Target, the F-box/LRR-repeat protein 15/At3g58940/PEG3-like LRR domain-containing protein from Orchidaceae (possibly a single domain of it): MSSSEEVQISKLVCKWKDLEELELESKPSNFLELAENISMHCKNFCRLMVSSSIREEDAIAVARYLPKLKILELRRSYLRKEELLIILNGCRELERLSLKDCIGFDGNEREILAKVSQIKEFKSEGCKLYYEHSYEFDDDFSSGCTLYGFVH

Starting design, a 93-residue helical minibinder: GEKRMLRNLLEEVYEEAYDNANVDLSPKEEKEVKKQLEKRFKKIFKNAKKGDKEDLKKKIKEEIDKVVNSDLPSDIQFFLIVALAILLGLVSN

In silico complex, binder last:
Amino acid sequence: MSSSEEVQISKLVCKWKDLEELELESKPSNFLELAENISMHCKNFCRLMVSSSIREEDAIAVARYLPKLKILELRRSYLRKEELLIILNGCRELERLSLKDCIGFDGNEREILAKVSQIKEFKSEGCKLYYEHSYEFDDDFSSGCTLYGFVH
Amino acid sequence: GEKRMLRNLLEEVYEEAYDNANVDLSPKEEKEVKKQLEKRFKKIFKNAKKGDKEDLKKKIKEEIDKVVNSDLPSDIQFFLIVALAILLGLVSN
Repeated sequence: MSSSEEVQISKLVCKWKDLEELELESKPSNFLELAENISMHCKNFCRLMVSSSIREEDAIAVARYLPKLKILELRRSYLRKEELLIILNGCRELERLSLKDCIGFDGNEREILAKVSQIKEFKSEGCKLYYEHSYEFDDDFSSGCTLYGFVH
Repeated sequence: GEKRMLRNLLEEVYEEAYDNANVDLSPKEEKEVKKQLEKRFKKIFKNAKKGDKEDLKKKIKEEIDKVVNSDLPSDIQFFLIVALAILLGLVSN
């Protein structure tokens, strides 16, 4: 998202007092400011969709400024368990959480399942910690030593 | 030798990432992604401790963090993250 578009979105939400939903096909670099402005101006805001990586500061911003969020959708996003847990611990009113084609966490992990058990509608589709392979492509790479010293 | 092994690895990871990232890259973007992958894979293998599989995994994860915090366009970032996650899977099996 360009710098002009980022400023425009943050500015516009300040004027949209009845804004309930926002879909971000690309997360703006000023996401903290955006979340804060939604908190201050959009009293009915309840649904966020993001298709981008979720950094620690992004997760903190959601937890801090959007604690009453009802619906969170993450698509084609990188985030770790830690970021997901920050959001889940702060957004205790979530009714729907959808994670589609995300990378960086194991959706079956015990701590995640415990935290999402209270959410009325939880979907985790196509989410991976890493990509598994069915064949021994790389016994040499499994050791981690084979390519050591490759330079230039 | 080892340069051919890295080149083969890069080619295979790129093709798998292309199939999995579902990102349409222009020819210019493809060239940049291949350049970024080569640079980052070389750095990972150069900096990882010999014979330390867990250190190698750590270095891959650190590189993902650097991509996440980079100024690269979102589609290029996601493609690189998918590629690094593929490398992590190859090491982790």

The site is mostly loops. One part includes target S52, S53, R55, R76, S77, Y78 and I103. The other, rich in aromatic residues, runs from target L129 to L147 and includes a short helix. Every structure and binding effect described here is computed, not measured.

Mutations are always in the binder. Each round is built on, and compared with, the current lead, which at first is the starting design.

## Round 1

What happens with E16D in helix 1, plus G89A and S92T in helix 4?

Prediction: Together they are computed to be neutral, and the lead is unchanged. The shorter D16 loses the hydrogen bond to target H133. A89 only grazes the target, as glycine did, and T92 rests on target Y131 instead of Y130. The binder shifts and gains hydrogen bonds to target K128 and R55, which may offset lost packing on F141 and Y131.

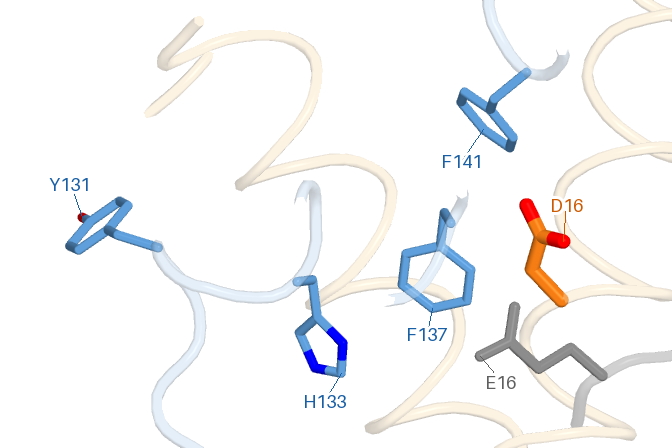
E16D near target Y131, H133, F137 and F141, with the old side chain gray, the new one orange and target residues blue. In every panel, a dashed line is a polar contact in that particular model; some don't hold up in repeat predictions, and the text doesn't count them.

## Round 2

How does the binder respond to L9E in helix 1, with S74E and F78L in helix 4?

Prediction: Predicted affinity falls sharply, and the set is dropped. In the lead, binder L9 lies against target F137 and F141, binder F78 against target R76, S77 and I103, and binder S74 just brushes the surface. The mutant cannot be placed reliably. A charge beside aromatic rings or the loss of the ring at 78 could each be responsible.

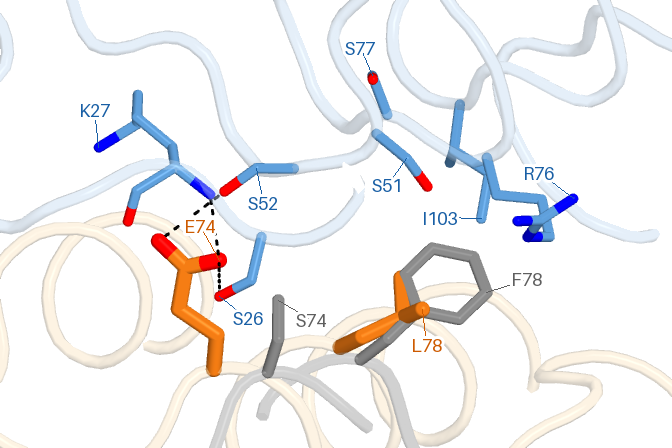
S74E and F78L near target S26, S52, R76, S77 and I103.

## Round 3

What do N20E in helix 1 and L90A in helix 4 do?

Prediction: The pair is predicted to be harmless, but is not kept. E20 lies against target Y131 as asparagine did. The small A90 gives up most of leucine's contact with target H133, suggesting that this packing contributes little here.

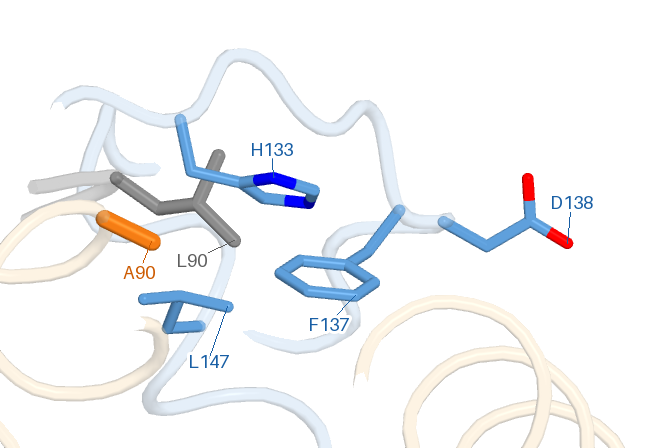
L90A near target H133, F137, D138 and L147.

## Round 4

Does I81V, in helix 4, change anything?

Prediction: Predicted binding is about the same, and I81 stays. Valine is one carbon smaller but still meets target Y78, so either branched hydrophobic residue seems adequate against this ring.

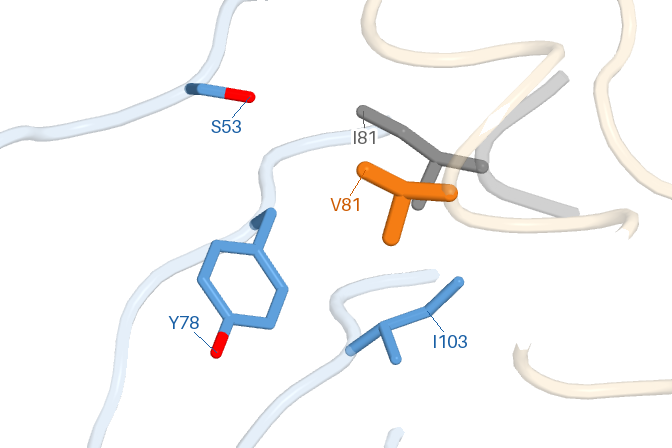
I81V near target S53, Y78 and I103.

## Round 5

What follows from K3L in helix 1, G51H in a loop and F78D in helix 4?

Prediction: The combination is expected to reduce affinity greatly and is discarded. Binder K3 had touched target F150, while binder G51 had no lasting contact. The mutant has no dependable binding pose. Aspartate might seem a match for target R76, but it probably cannot replace a broad ring lying across R76, S77 and I103. The other mutations may share the blame.

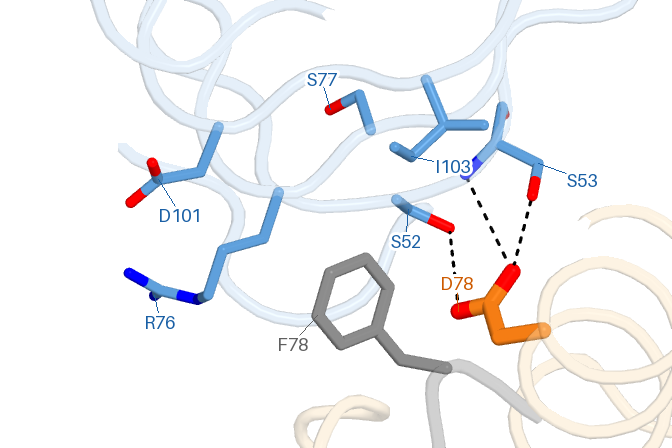
F78D near target R76, S77, D101 and I103.

## Round 6

How do F45M in helix 2, K53R in helix 3 and F78I in helix 4 fare?

Prediction: They are computed to be highly unfavorable, and the lead stands. Binder F45 had rested on target L147, and binder K53 had no regular partner. Again the binding pose is uncertain. Leucine, aspartate and isoleucine at binder position 78 have now all accompanied large losses. This suggests a need for an aromatic ring, although none was tested alone.

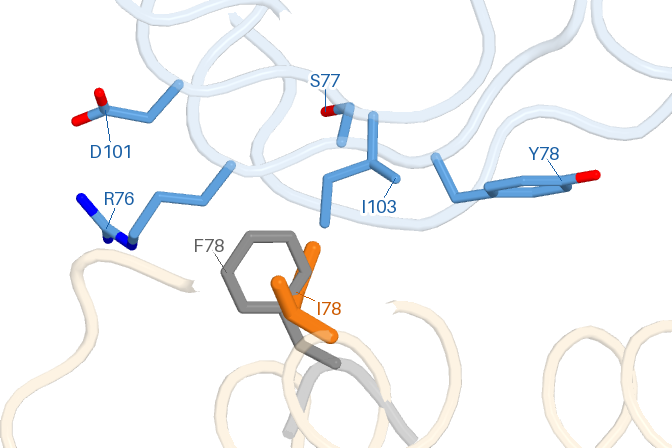
F78I near target R76, S77, Y78, D101 and I103.

## Round 7

What is the effect of reversing a charge with E2R, early in helix 1?

Prediction: Predicted affinity holds level, so E2 remains. Glutamate touched target F150, whereas arginine finds no consistent partner. Binder L88 also loses contact with target Y130. Neither contact appears essential.

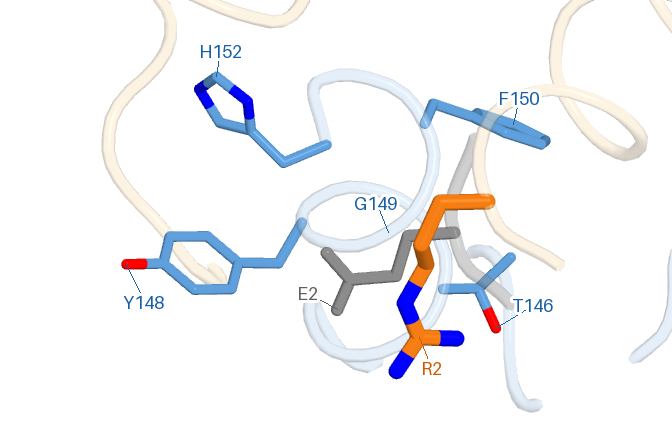
E2R near target T146, Y148, F150 and H152.

## Round 8

What about E12L, midway along helix 1?

Prediction: It is predicted to be harmless and is not adopted. Neither side chain engages the target consistently, so the added hydrophobic surface seems to go unused. The binder shifts, bringing its F45 against target Y148 without evident benefit.

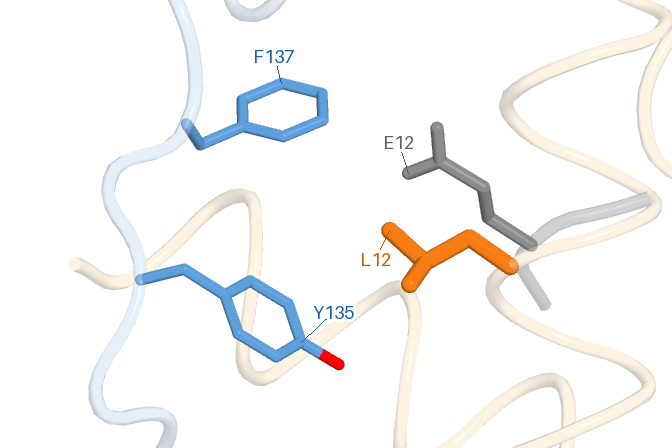
E12L near target Y135 and F137.

## Round 9

What comes of E12A in helix 1, K53N in helix 3 and L90Y in helix 4?

Prediction: Little change in affinity is expected, and the lead is retained. A12 now touches target F137, and Y90 reaches it too while keeping the contact with target H133. Binder position 53 stays unengaged. More contact with F137 evidently does not guarantee a gain.

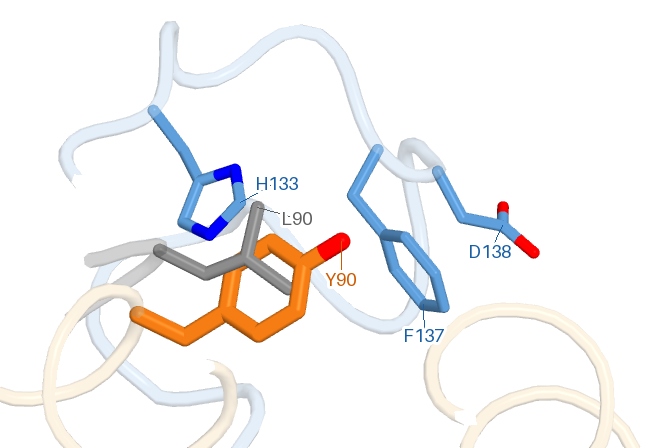
L90Y near target H133, F137 and D138.

## Round 10

How does S92N, at the end of helix 4, affect the design?

Prediction: Predicted binding is stronger, and this becomes the current lead. Like serine, asparagine sits against target Y130. The new contacts lie further back along the helix: binder I81 meets target I103, and binder A85 forms a backbone-to-backbone hydrogen bond with target Y131. The mutation may help by settling the whole helix into the site.

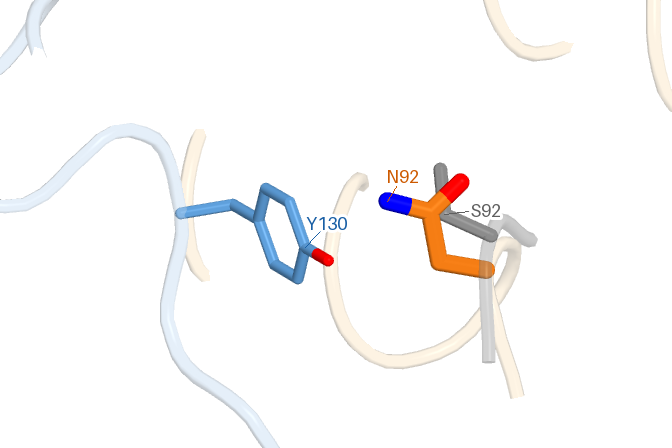
S92N beside target Y130.

## Round 11

What does L90M, in helix 4, do alone?

Prediction: Predicted affinity falls, so L90 stays. Leucine in this lead lies against target H133 and F137. The longer, more flexible methionine keeps both and adds Y135, so the contacts do not explain the loss.

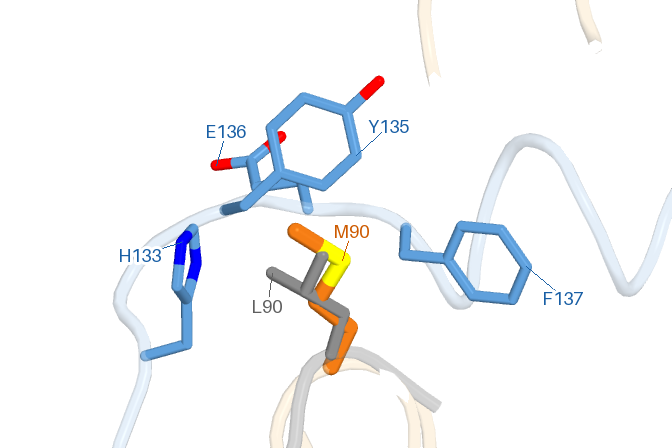
L90M near target H133, Y135, E136 and F137.

## Round 12

Does L6F, in helix 1, make a difference?

Prediction: It is computed to be neutral and is not carried forward. Leucine has no stable contact in this lead, while the larger ring reaches target L147 and F150. Binder K3 also meets F150, but binder V68 loses target S53 and R55. Gains at one end of the site may be cancelled at the other.

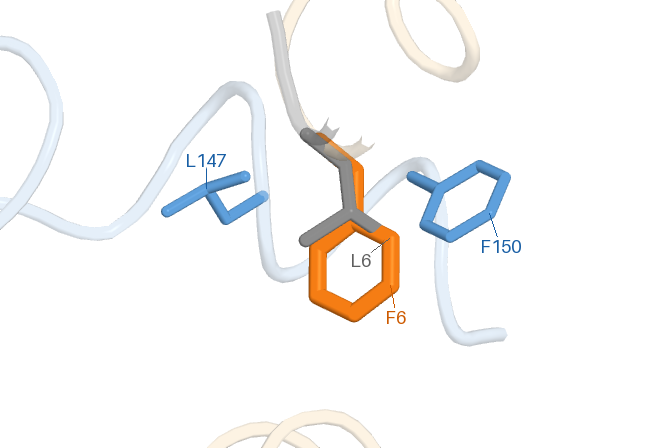
L6F beside target L147 and F150.

## Round 13

What results from N22G, in the loop after helix 1, and I64M in helix 3?

Prediction: The pair is expected to enhance affinity and joins the lead. Binder N22 only skimmed target R76 and D101, and glycine makes no persistent contact here. M64 takes over isoleucine's place against target Y78, and neighboring binder D65 gains a hydrogen bond to that tyrosine. A better fit around the ring or a freer loop could explain the gain, but the two mutations are not tested separately.

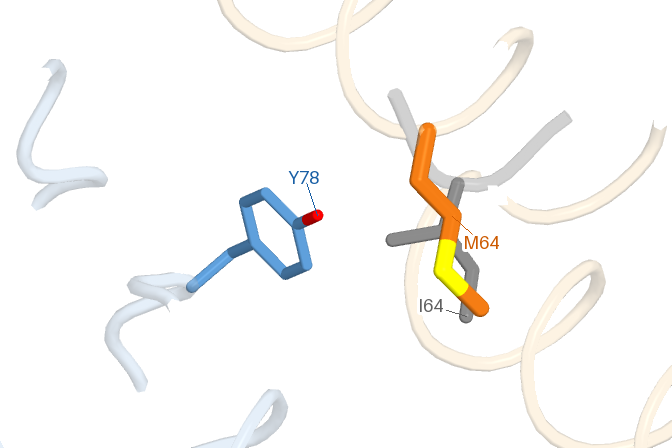
I64M beside target Y78.

## Round 14

What happens with K53M in helix 3, L90F in helix 4 and N93Q at the C-terminus?

Prediction: Predicted binding is essentially unchanged, and so is the lead. M53 loses lysine's contact with target Y148. F90 keeps target H133 but loses F141, while the longer Q93 newly reaches H133. These peripheral exchanges may simply balance.

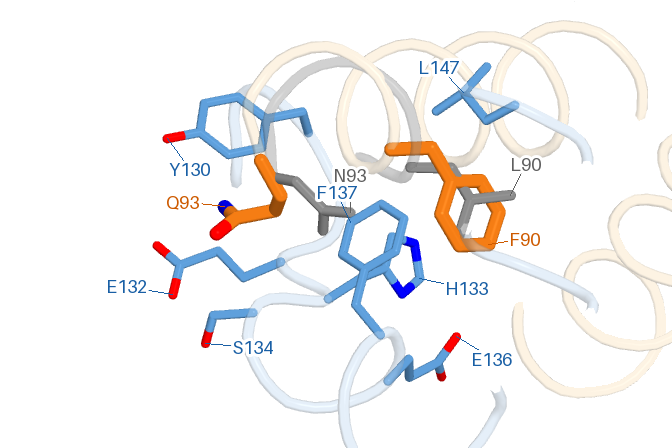
L90F and N93Q near target Y130, H133, S134 and F137.

## Round 15

How does the design respond to M5K in helix 1, with F78W and L90M in helix 4?

Prediction: Predicted affinity rises, and all three enter the lead. Binder W78 keeps phenylalanine's contacts with target R76, S77 and I103, and its larger ring also reaches target Y78. Binder position 5 moves from target F150 to T146. M90 retains target H133 and trades F141 for Y135 and F137.

The pose shifts, placing binder F45 on target F141 and binder V91 on target F137, while contacts with target H152 and between binder V82 and target I103 disappear. Since L90M alone was computed to be unfavorable in an earlier lead, tryptophan is a plausible source of the gain, though it is not isolated.

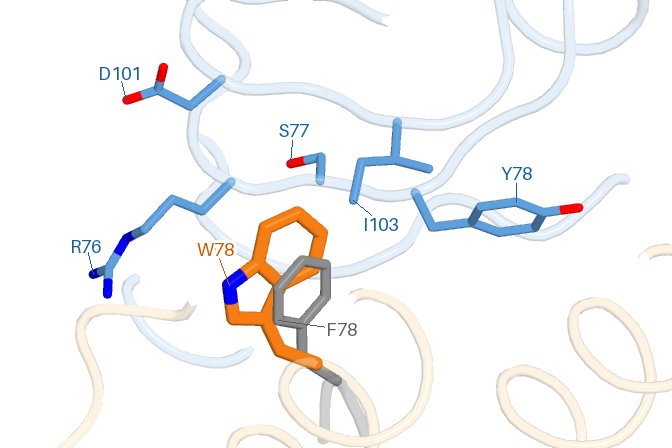
F78W near target R76, S77, Y78, D101 and I103.

## Round 16

What is the effect of K5T in helix 1, with M90L and N92V in helix 4?

Prediction: The set is predicted to be harmless, and the lead stays. The binder shifts, and T5 leaves target T146 and only brushes F141. L90 touches the same target residues as methionine. V92 still lies on target Y130 but lacks the hydrogen bond that asparagine makes in this lead. Changing positions 5 and 90 without evident cost supports, indirectly, a role for binder W78 in the previous gain.

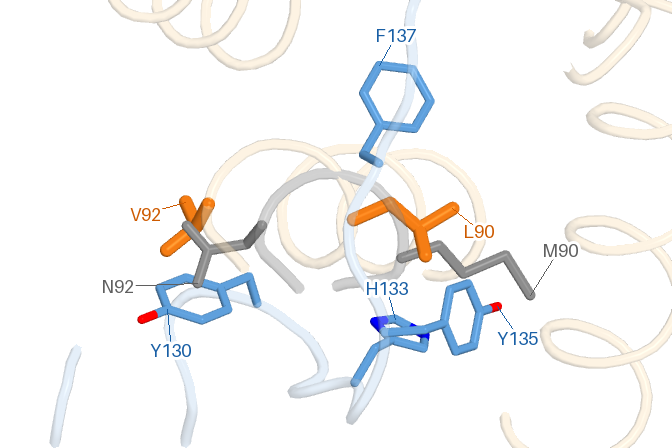
M90L and N92V near target Y130, H133, Y135 and F137.

## Round 17

What does N92T, at the end of helix 4, do alone?

Prediction: Affinity is expected to stay about level, and N92 is retained. Threonine keeps the packing on target Y130 and loses the hydrogen bond. As with valine, that bond appears dispensable in this lead.

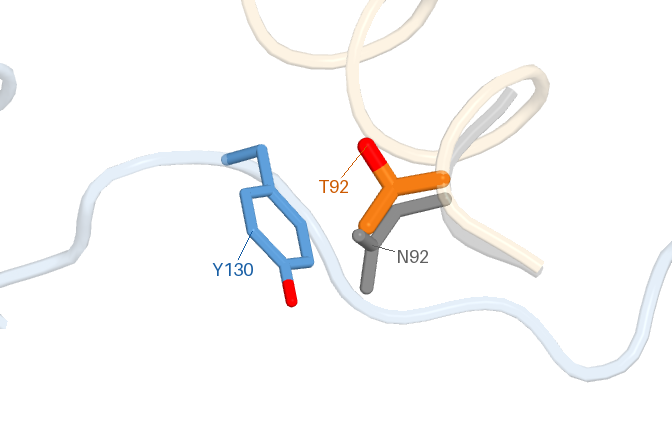
N92T beside target Y130.

## The resulting design

The best design overall is the lead from round 15: GEKRKLRNLLEEVYEEAYDNAGVDLSPKEEKEVKKQLEKRFKKIFKNAKKGDKEDLKKKIKEEMDKVVNSDLPSDIQWFLIVALAILLGMVNN

It carries M5K, N22G, I64M, F78W, L90M and S92N. Its predicted binding is far stronger than the starting design's, and its interface is modelled with confidence.

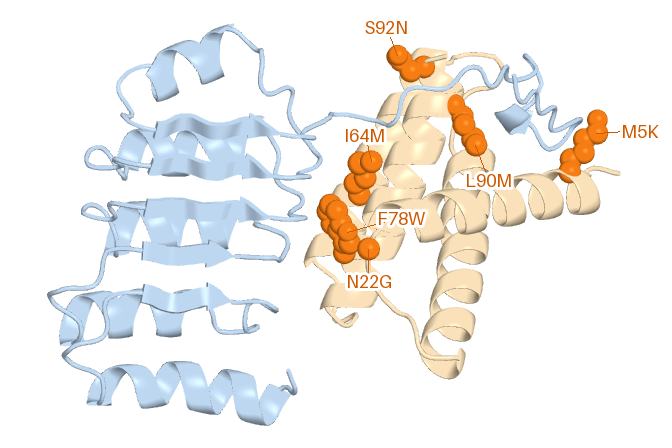
The whole final complex, with the target pale blue, the binder pale orange and side chains that differ from the start as orange spheres.

## What does this target want from a binder?

The predictions favor an interface centered on binder helix 4, with a large aromatic residue at position 78 covering target R76, S77, Y78 and I103. The best design uses tryptophan. Hydrophobic binder residues M64, V68 and I81 surround target Y78, and binder D65 hydrogen-bonds to it. Valine also serves at binder position 81.

Further along, binder V82, A85 and I86 supply nonpolar packing on target Y131, with A85 adding a backbone hydrogen bond. Binder L88 and N92 meet target Y130. Asparagine is favored over the original serine at 92, although threonine does as well in the best design. Binder L9 and F45 provide hydrophobic cover for target F141.

The main thing to avoid, by these predictions, is an aliphatic or acidic residue at binder position 78. L9E and F45M also warrant caution, since each appears only in a set with a large predicted loss. Changes at binder positions 2, 6 and 12, or changes in size at 90, show no clear benefit of their own, even when they add contacts.